Edits to a nanobody designed against a DUF3850 domain-containing protein

Target sequence: MIHELQIASSTFKDVIKNKKQIEVEYTTDFKVGDTVILQSFKDKKFTGIEVNKEIEYFVKLGNGYVELGIK

Starting nanobody (VHH) sequence: QLQLVESGGGLVQAGGSMRLSCAASGTDDIDRMGWHRQAPGKQRELVARIIDVYPKYDDSVKGRFTISRDNTKNTVYLQMNSLKVEDTAVYYCAATPFVLGRVFSDSDYYWGQGTQVTVSS

Modelled complex:
Amino acid sequence: MIHELQIASSTFKDVIKNKKQIEVEYTTDFKVGDTVILQSFKDKKFTGIEVNKEIEYFVKLGNGYVELGIK
Amino acid sequence: QLQLVESGGGLVQAGGSMRLSCAASGTDDIDRMGWHRQAPGKQRELVARIIDVYPKYDDSVKGRFTISRDNTKNTVYLQMNSLKVEDTAVYYCAATPFVLGRVFSDSDYYWGQGTQVTVSS
């Protein structure tokens, strides 16, 4: 299944360069192995940069938030 | 509530052209608009979408289809040229509001009712 995530360009760089896990809000269930398309935004505008990643793990944090590990 | 109305579908001969339109109403904060299609017995698949000024196309339509958007009318267009029989499908307009830091999927999209495009040989 394919999911999308709009994130700040600074966070996008941290995730790509440092393989940092991210804490994000969700409304749709997902599972390990699903694709997430990371879309980089700056000042509420799409930068035109996106990348496909695979969900490696996730931890539900409560209140509709999740920690995503992606590869 | 966001509502989407498609128009422009129909029957066309292979090699022909057709233009689809989709008007959105009910909100002023639409991040992206696009087109998906579903052929008989297949899953709905992305055809084209546009975010701001950045289009994205499925490889099967690249060079033949052009997506454009009129933000003053909240309307997206799909110009389909060099149509092939395999382009036959129900075409759905899709839109989403801007939402930073939230994971979403096509179940979170607003969808139109769909318009049939049939390409005859």
């Amino acid at each position: 299944m394919i999911h999308e995530l709009q994130i700040a360009s600074s966070t996008f760089k941290d995730v790509i360069k440092n393989k940092k896990q991210i804490e994000v809000e969700y409304t749709t269930d997902f599972k390990v192995g699903d694709t997430v398309i990371l879309q980089s935004f700056k000042d509420k505008k799409f930068t035109g940069i996106e990348v496909n990643k695979e969900i490696e793990y996730f931890v539900k944090l409560g209140n509709g938030y999740v920690e995503l590990g992606i590869k | 509530q966001l509502q989407l109305v498609e128009s422009g579908g129909g029957l066309v001969q292979a090699g022909g052209s057709m233009r689809l339109s989709c008007a959105a109403s009910g909100t002023d904060d639409i991040d992206r608009m696009g087109w998906h299609r579903q052929a008989p017995g297949k899953q709905r698949e992305l055809v084209a979408r546009i975010i701001d000024v950045y289009p994205k196309y499925d490889d099967s339509v690249k060079g033949r289809f052009t997506i454009s958007r009129d933000n003053t009318k909240n309307t997206v267009y799909l110009q389909m040229n060099s149509l092939k029989v395999e382009d036959t499908a129900v075409y759905y307009c899709a839109a989403t509001p801007f939402v930073l830091g939230r994971v979403f999927s096509d179940s979170d999209y607003y969808w139109g009712q769909g318009t049939q495009v049939t390409v005859s040989s």

The site on the DUF3850 domain-containing protein comprised strands and adjoining loops. The binder's CDR3 formed backbone hydrogen bonds with target strand residues E4, Q6 and E25. CDR2 covered the target's F46–G48 loop and paired with its E50, while CDR1 reached target E4, Q6, Q39 and F41.

Every structure and binding outcome described here was computed, not measured. Numbering is sequential along each chain, with no antibody scheme, and residues belong to the binder unless assigned to the target. Each variant was made from, and compared with, the best design at that point, called the baseline.

(1) With D52→I/Y109→W, predicted binding fell sharply. In the baseline, Y109 of CDR3 hydrogen-bonded to target E4, and D52 of CDR2 only grazed target K45 and F46. The variant could not be placed reliably. Exchanging the tyrosine for a bulkier ring without a hydroxyl may have hurt, but the edits were not separated. Neither was kept.

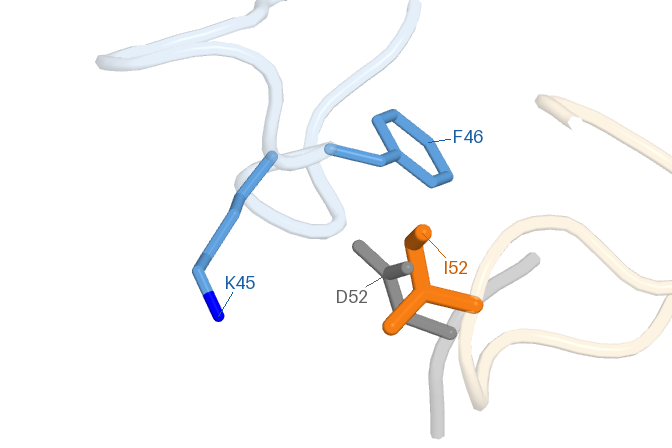
D52→I beside target K45 and F46, with the old side chain in gray, the new one in orange and target residues in blue. The close-ups each come from a single predicted structure, whose polar contacts are dashed; only those that persist from model to model count as bonds in the text.

(2) R32→G was expected to weaken the complex greatly and was discarded. This CDR1 arginine had formed a salt bridge with target E4 and a hydrogen bond to target Q39, and without it no dependable pose emerged. Glycine can supply neither side-chain interaction and may also have loosened the loop.

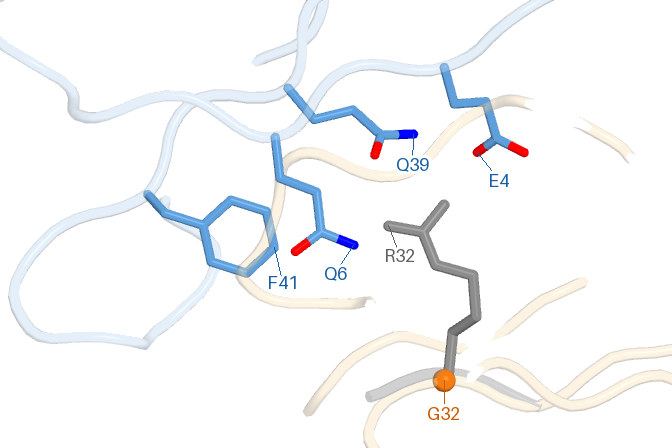
R32→G laid onto the earlier pose, with target E4, Q6, Q39 and F41.

(3) The S105→T/D106→S variant was predicted to bind about as well as the baseline, which stayed in place. In CDR3, T105 packed against target M1 and H3, which serine had only brushed, and V103 reached target F30. Position 106 made no lasting contact in either form. The added packing brought no evident net benefit.

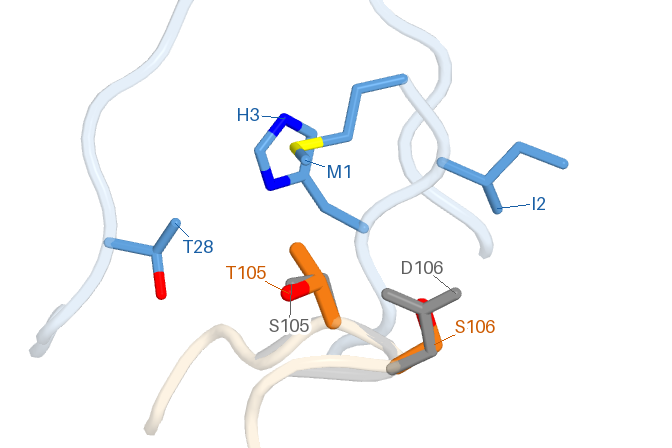
S105→T/D106→S with target M1, I2, H3 and T28.

(4) All told, the R49→Y/R102→S variant bound far more weakly in the prediction and was dropped. R49 of CDR2 had formed a salt bridge with target E50, and R102 of CDR3 had lain against target E25 and T27. The variant's pose was uncertain, but removing positive charge beside these glutamates was a plausible cause.

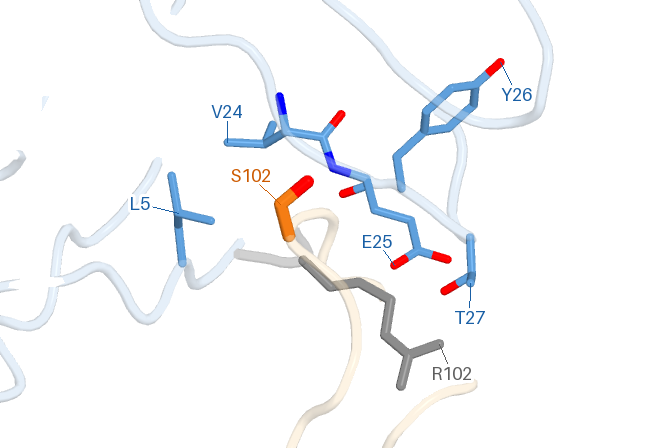
R102→S laid onto the earlier pose, with target L5 and V24–T27.

(5) With D31→G/F104→I, computed binding went down, and the baseline stood. In CDR1, glycine gave up the hydrogen bond to target Q6 and the packing against target F41. In CDR3, I104 retained the backbone bond to target E4 but lacked the ring's packing on target E4 and Q6. The backbone bond from V103 to target E25 also disappeared, suggesting a shifted loop that new contacts with target F30 and F41 did not offset.

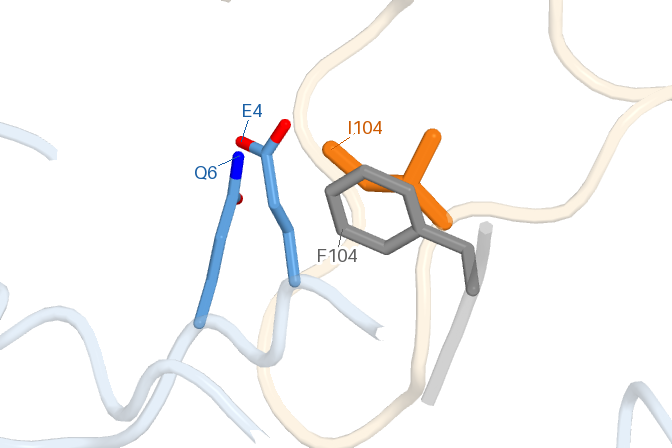
F104→I with target E4 and Q6.

(6) G101→N was expected to strengthen the complex, and this variant became the baseline. Like glycine, the CDR3 asparagine bonded backbone to backbone with target Q6 and E25, while V103 lost contact with target V24. These contacts did not explain the gain. A less flexible residue may have helped, depending on its particular shape.

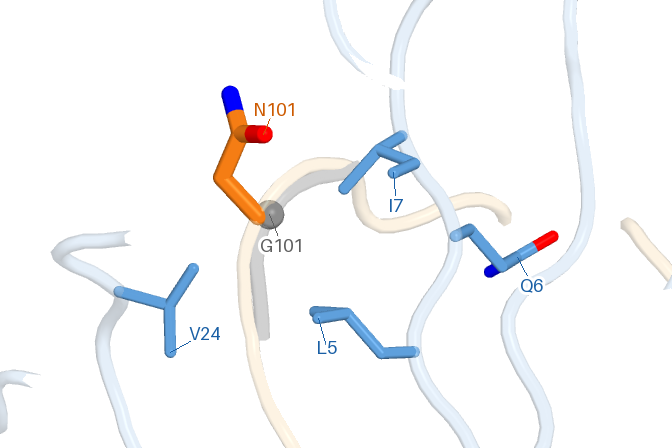
G101→N with target L5, Q6, I7 and V24.

(7) The Y54→M/F104→L variant was predicted to bind much less tightly than the baseline and was set aside. Y54 of CDR2 had covered target F46–G48 and hydrogen-bonded to the backbone of target T47, while F104 had rested on target E4 and Q6. No trustworthy pose was obtained. Both replacements were hydrophobic, so a flat aromatic ring probably mattered at one position or both.

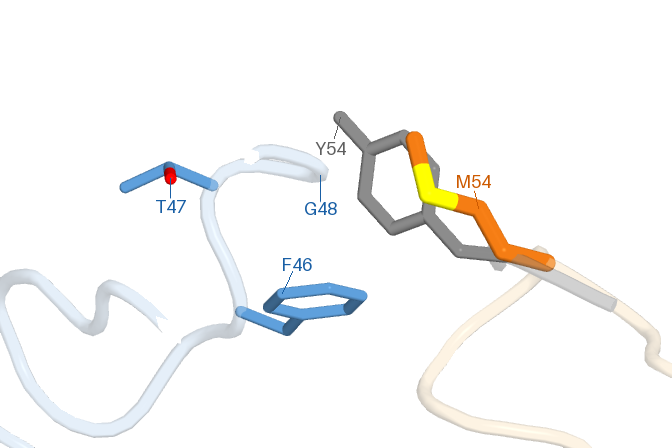
Y54→M with target F46, T47 and G48.

(8) Overall, the Y54→S/L100→N variant was modelled as binding more weakly and was not kept. Serine still touched target F46 but no longer reached target T47 or G48. In CDR3, N100 only skimmed target Q6 and I7, where leucine had packed, and F104 also lost its packing on target Q6. The polar replacements appeared to cover these surfaces less well.

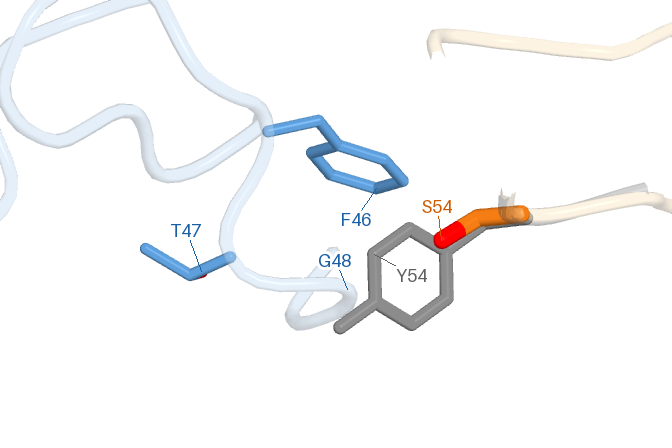
Y54→S with target F46, T47 and G48.

(9) With D52→G/S105→T, predicted binding went up, and both edits were carried forward. Threonine, with its extra methyl group, packed against target M1 and H3. Glycine gave up a hydrogen bond to the backbone of target F46, and R102 and D108 lost their hold on target T27. Similar threonine packing had brought no net gain in variant 3, so a more flexible CDR2 may have contributed, although neither edit was tested alone.

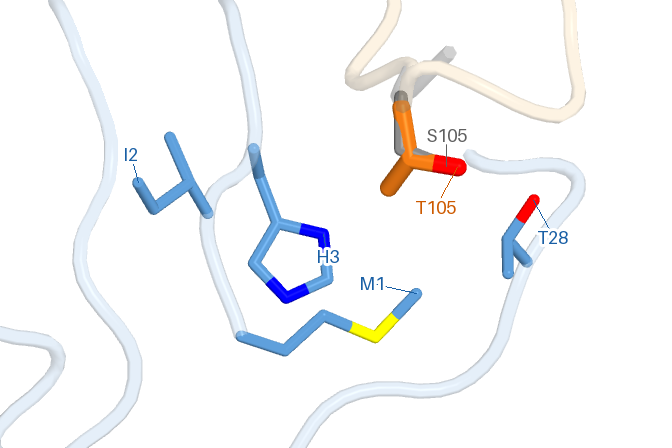
S105→T with target M1, I2, H3 and T28.

(10) The reversion N101→G was expected to weaken the complex, so asparagine stayed. The backbone bonds to target Q6 and E25 persisted, and D31 even gained a hydrogen bond to target Q6. The result agreed with variant 6 and again suggested an effect on loop conformation that the contacts did not reveal.

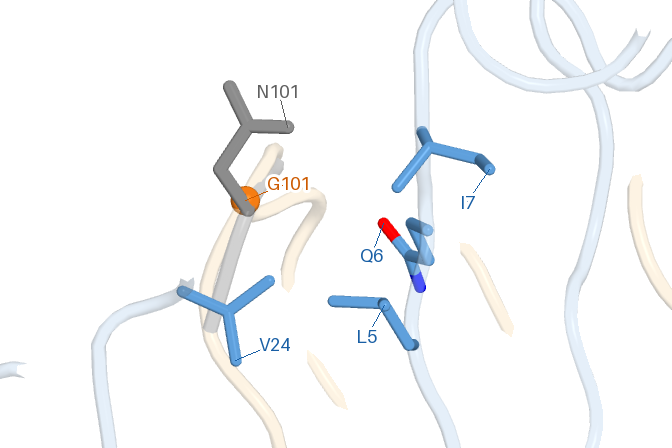
N101→G with target L5, Q6, I7 and V24.

(11) The V103→N/D108→T variant was predicted to bind far less tightly than the baseline and was rejected. V103 had packed against target H3 and L5 and bonded to the backbone of target E25. Asparagine instead hydrogen-bonded to target H3 and T27 and touched target F30. The K56 salt bridge to target E50 and the T105 packing were also lost. Since D108 had made little contact, placing a polar group in a partly hydrophobic niche was the likelier cause.

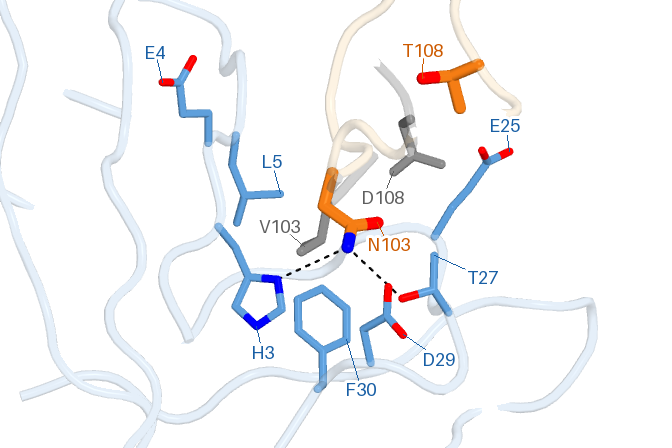
V103→N/D108→T with target H3, L5, E25, T27 and F30.

(12) All told, the V99→N/R102→N variant bound much more weakly in the model and was not retained. Position 99 in CDR3 lost its backbone hydrogen bond to target Q6. R102 had packed against target E25 and formed a salt bridge with it, whereas the shorter, neutral asparagine hardly reached it. Either loss could have loosened the loop.

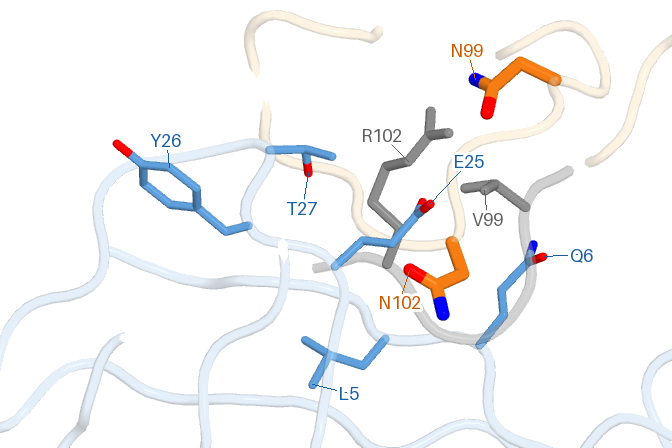
V99→N/R102→N with target L5, Q6 and E25–T27.

(13) With T105→I/Y109→Q, computed binding dropped steeply, leaving the baseline unchanged. I105 left target M1 and H3 for a glancing contact with target T27 and T28. Q109 reproduced neither the tyrosine's hydrogen bond to target E4 nor its packing there. R49 switched from target E50 to target E4, and V103 lost its backbone bond to target E25, suggesting that the binder had shifted.

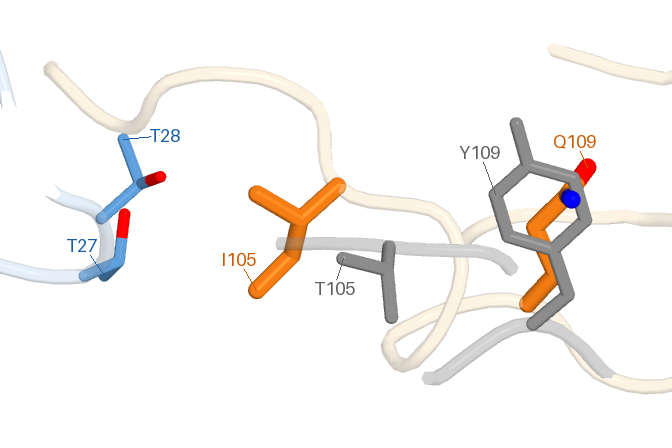
T105→I/Y109→Q with target T27 and T28, the old binder laid onto the new pose.

(14) R49→F/D108→E was expected to weaken the complex severely and was discarded. Phenylalanine could not replace the salt bridge to target E50, Y54 lost contact with target T47, and T105 with target M1. The longer E108 gained a hydrogen bond to target T27. Like variant 4, this suggested a need for positive charge at position 49, though neither variant isolated it.

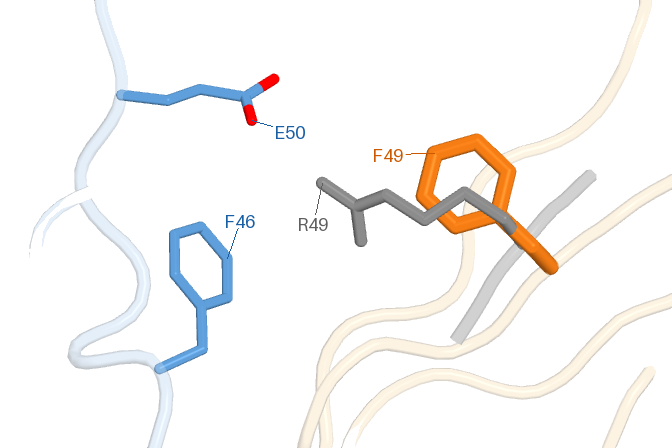
R49→F with target F46 and E50.

(15) The V53→G/S107→E variant was predicted to bind more tightly than the baseline and replaced it. Position 53 in CDR2 had no stable target contact before or after, and position 107 in CDR3 only brushed target T28 in both forms. The contacts left the gain unexplained, and an indirect effect on loop shape was one possibility.

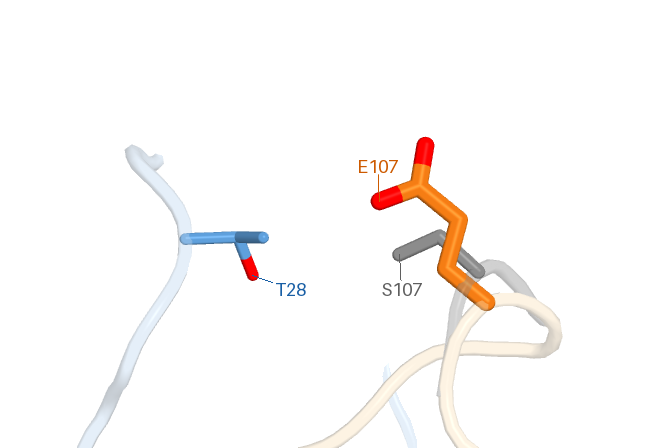
S107→E with target T28.

(16) On balance, the P97→L/F98→Y variant was computed to bind far more weakly and was dropped. In CDR3, Y98 packed against target F41 and K44 as phenylalanine had, but L97 lost the backbone hydrogen bond to target Q6. The V103 bond to target E25 and the T105 packing also vanished, although D31 and R32 gained contacts. Proline's rigid ring may have organized the loop, but the added hydroxyl at position 98 could also have contributed to the loss.

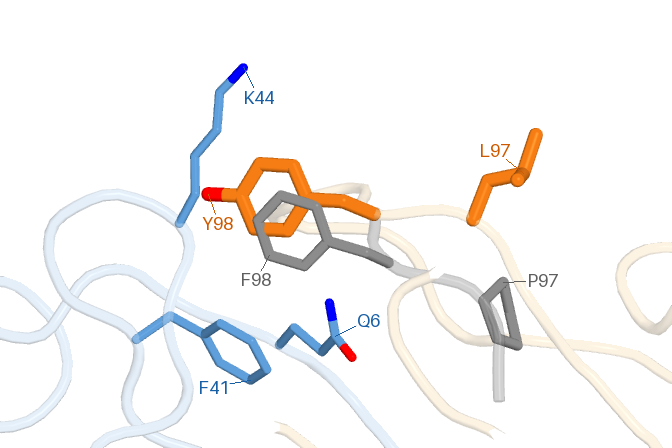
P97→L/F98→Y with target Q6, F41 and K44.

(17) With K56→R/N101→H, predicted binding went down, and neither edit was kept. R56 in CDR2 preserved the salt bridge to target E50 and added a hydrogen bond to the backbone of target G48. H101 kept the backbone pairing, packed against target I7 and bonded to the backbone of target A8. These gains did not account for the decline, which may have reflected the cost of fitting larger side chains.

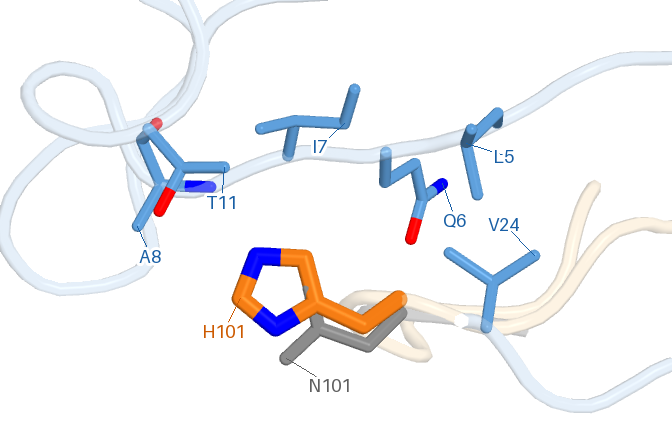
N101→H with target L5–A8, T11 and V24.

(18) F98→I/N101→S was expected to weaken the complex greatly and was not adopted. I98 still met target F41 and K44, and S101 kept the backbone pairing. Elsewhere, P97 lost its bond to target Q6, L100 its packing on target I7, and Y109 its packing on target E4. One or both edits appeared to disturb the seating of CDR3.

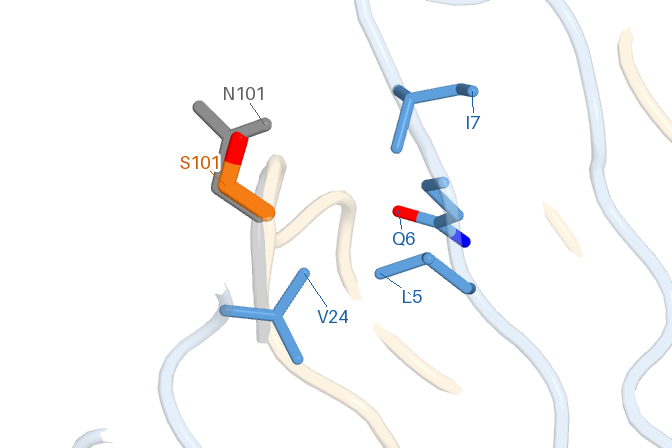
N101→S with target L5, Q6, I7 and V24.

The best design was variant 15, which carried D52→G/V53→G/G101→N/S105→T/S107→E. It was predicted to bind far better than the starting nanobody, and its interface was modelled with confidence.

Final sequence: QLQLVESGGGLVQAGGSMRLSCAASGTDDIDRMGWHRQAPGKQRELVARIIGGYPKYDDSVKGRFTISRDNTKNTVYLQMNSLKVEDTAVYYCAATPFVLNRVFTDEDYYWGQGTQVTVSS

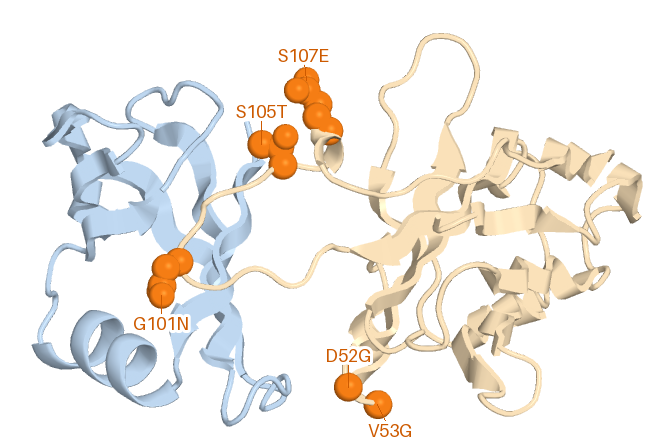
The final complex, with the target in pale blue, the binder in pale orange and side chains that differ from the start as orange spheres.

The predictions favored a CDR3 whose backbone paired with target E4, Q6 and E25, supported by P97, hydrophobic V99, L100 and V103, and aromatic F98, F104 and Y109. Asparagine was preferred to glycine at position 101, the only gain traced to a single edit. The predictions also favored positive side chains facing the target's glutamates (R49 and K56 at target E50, R102 at target E25) and an aromatic Y54 over the target's F46–G48 loop. R32 mattered in the starting design, although it was not among the final contacts. Glycines at 52 and 53, T105 and E107 were favored only as parts of paired edits, the kind of evidence behind most of these preferences. The changes to avoid were removing interface arginines, replacing aromatic rings with non-aromatic side chains, and making the hydrophobic CDR3 positions polar, even when new hydrogen bonds formed.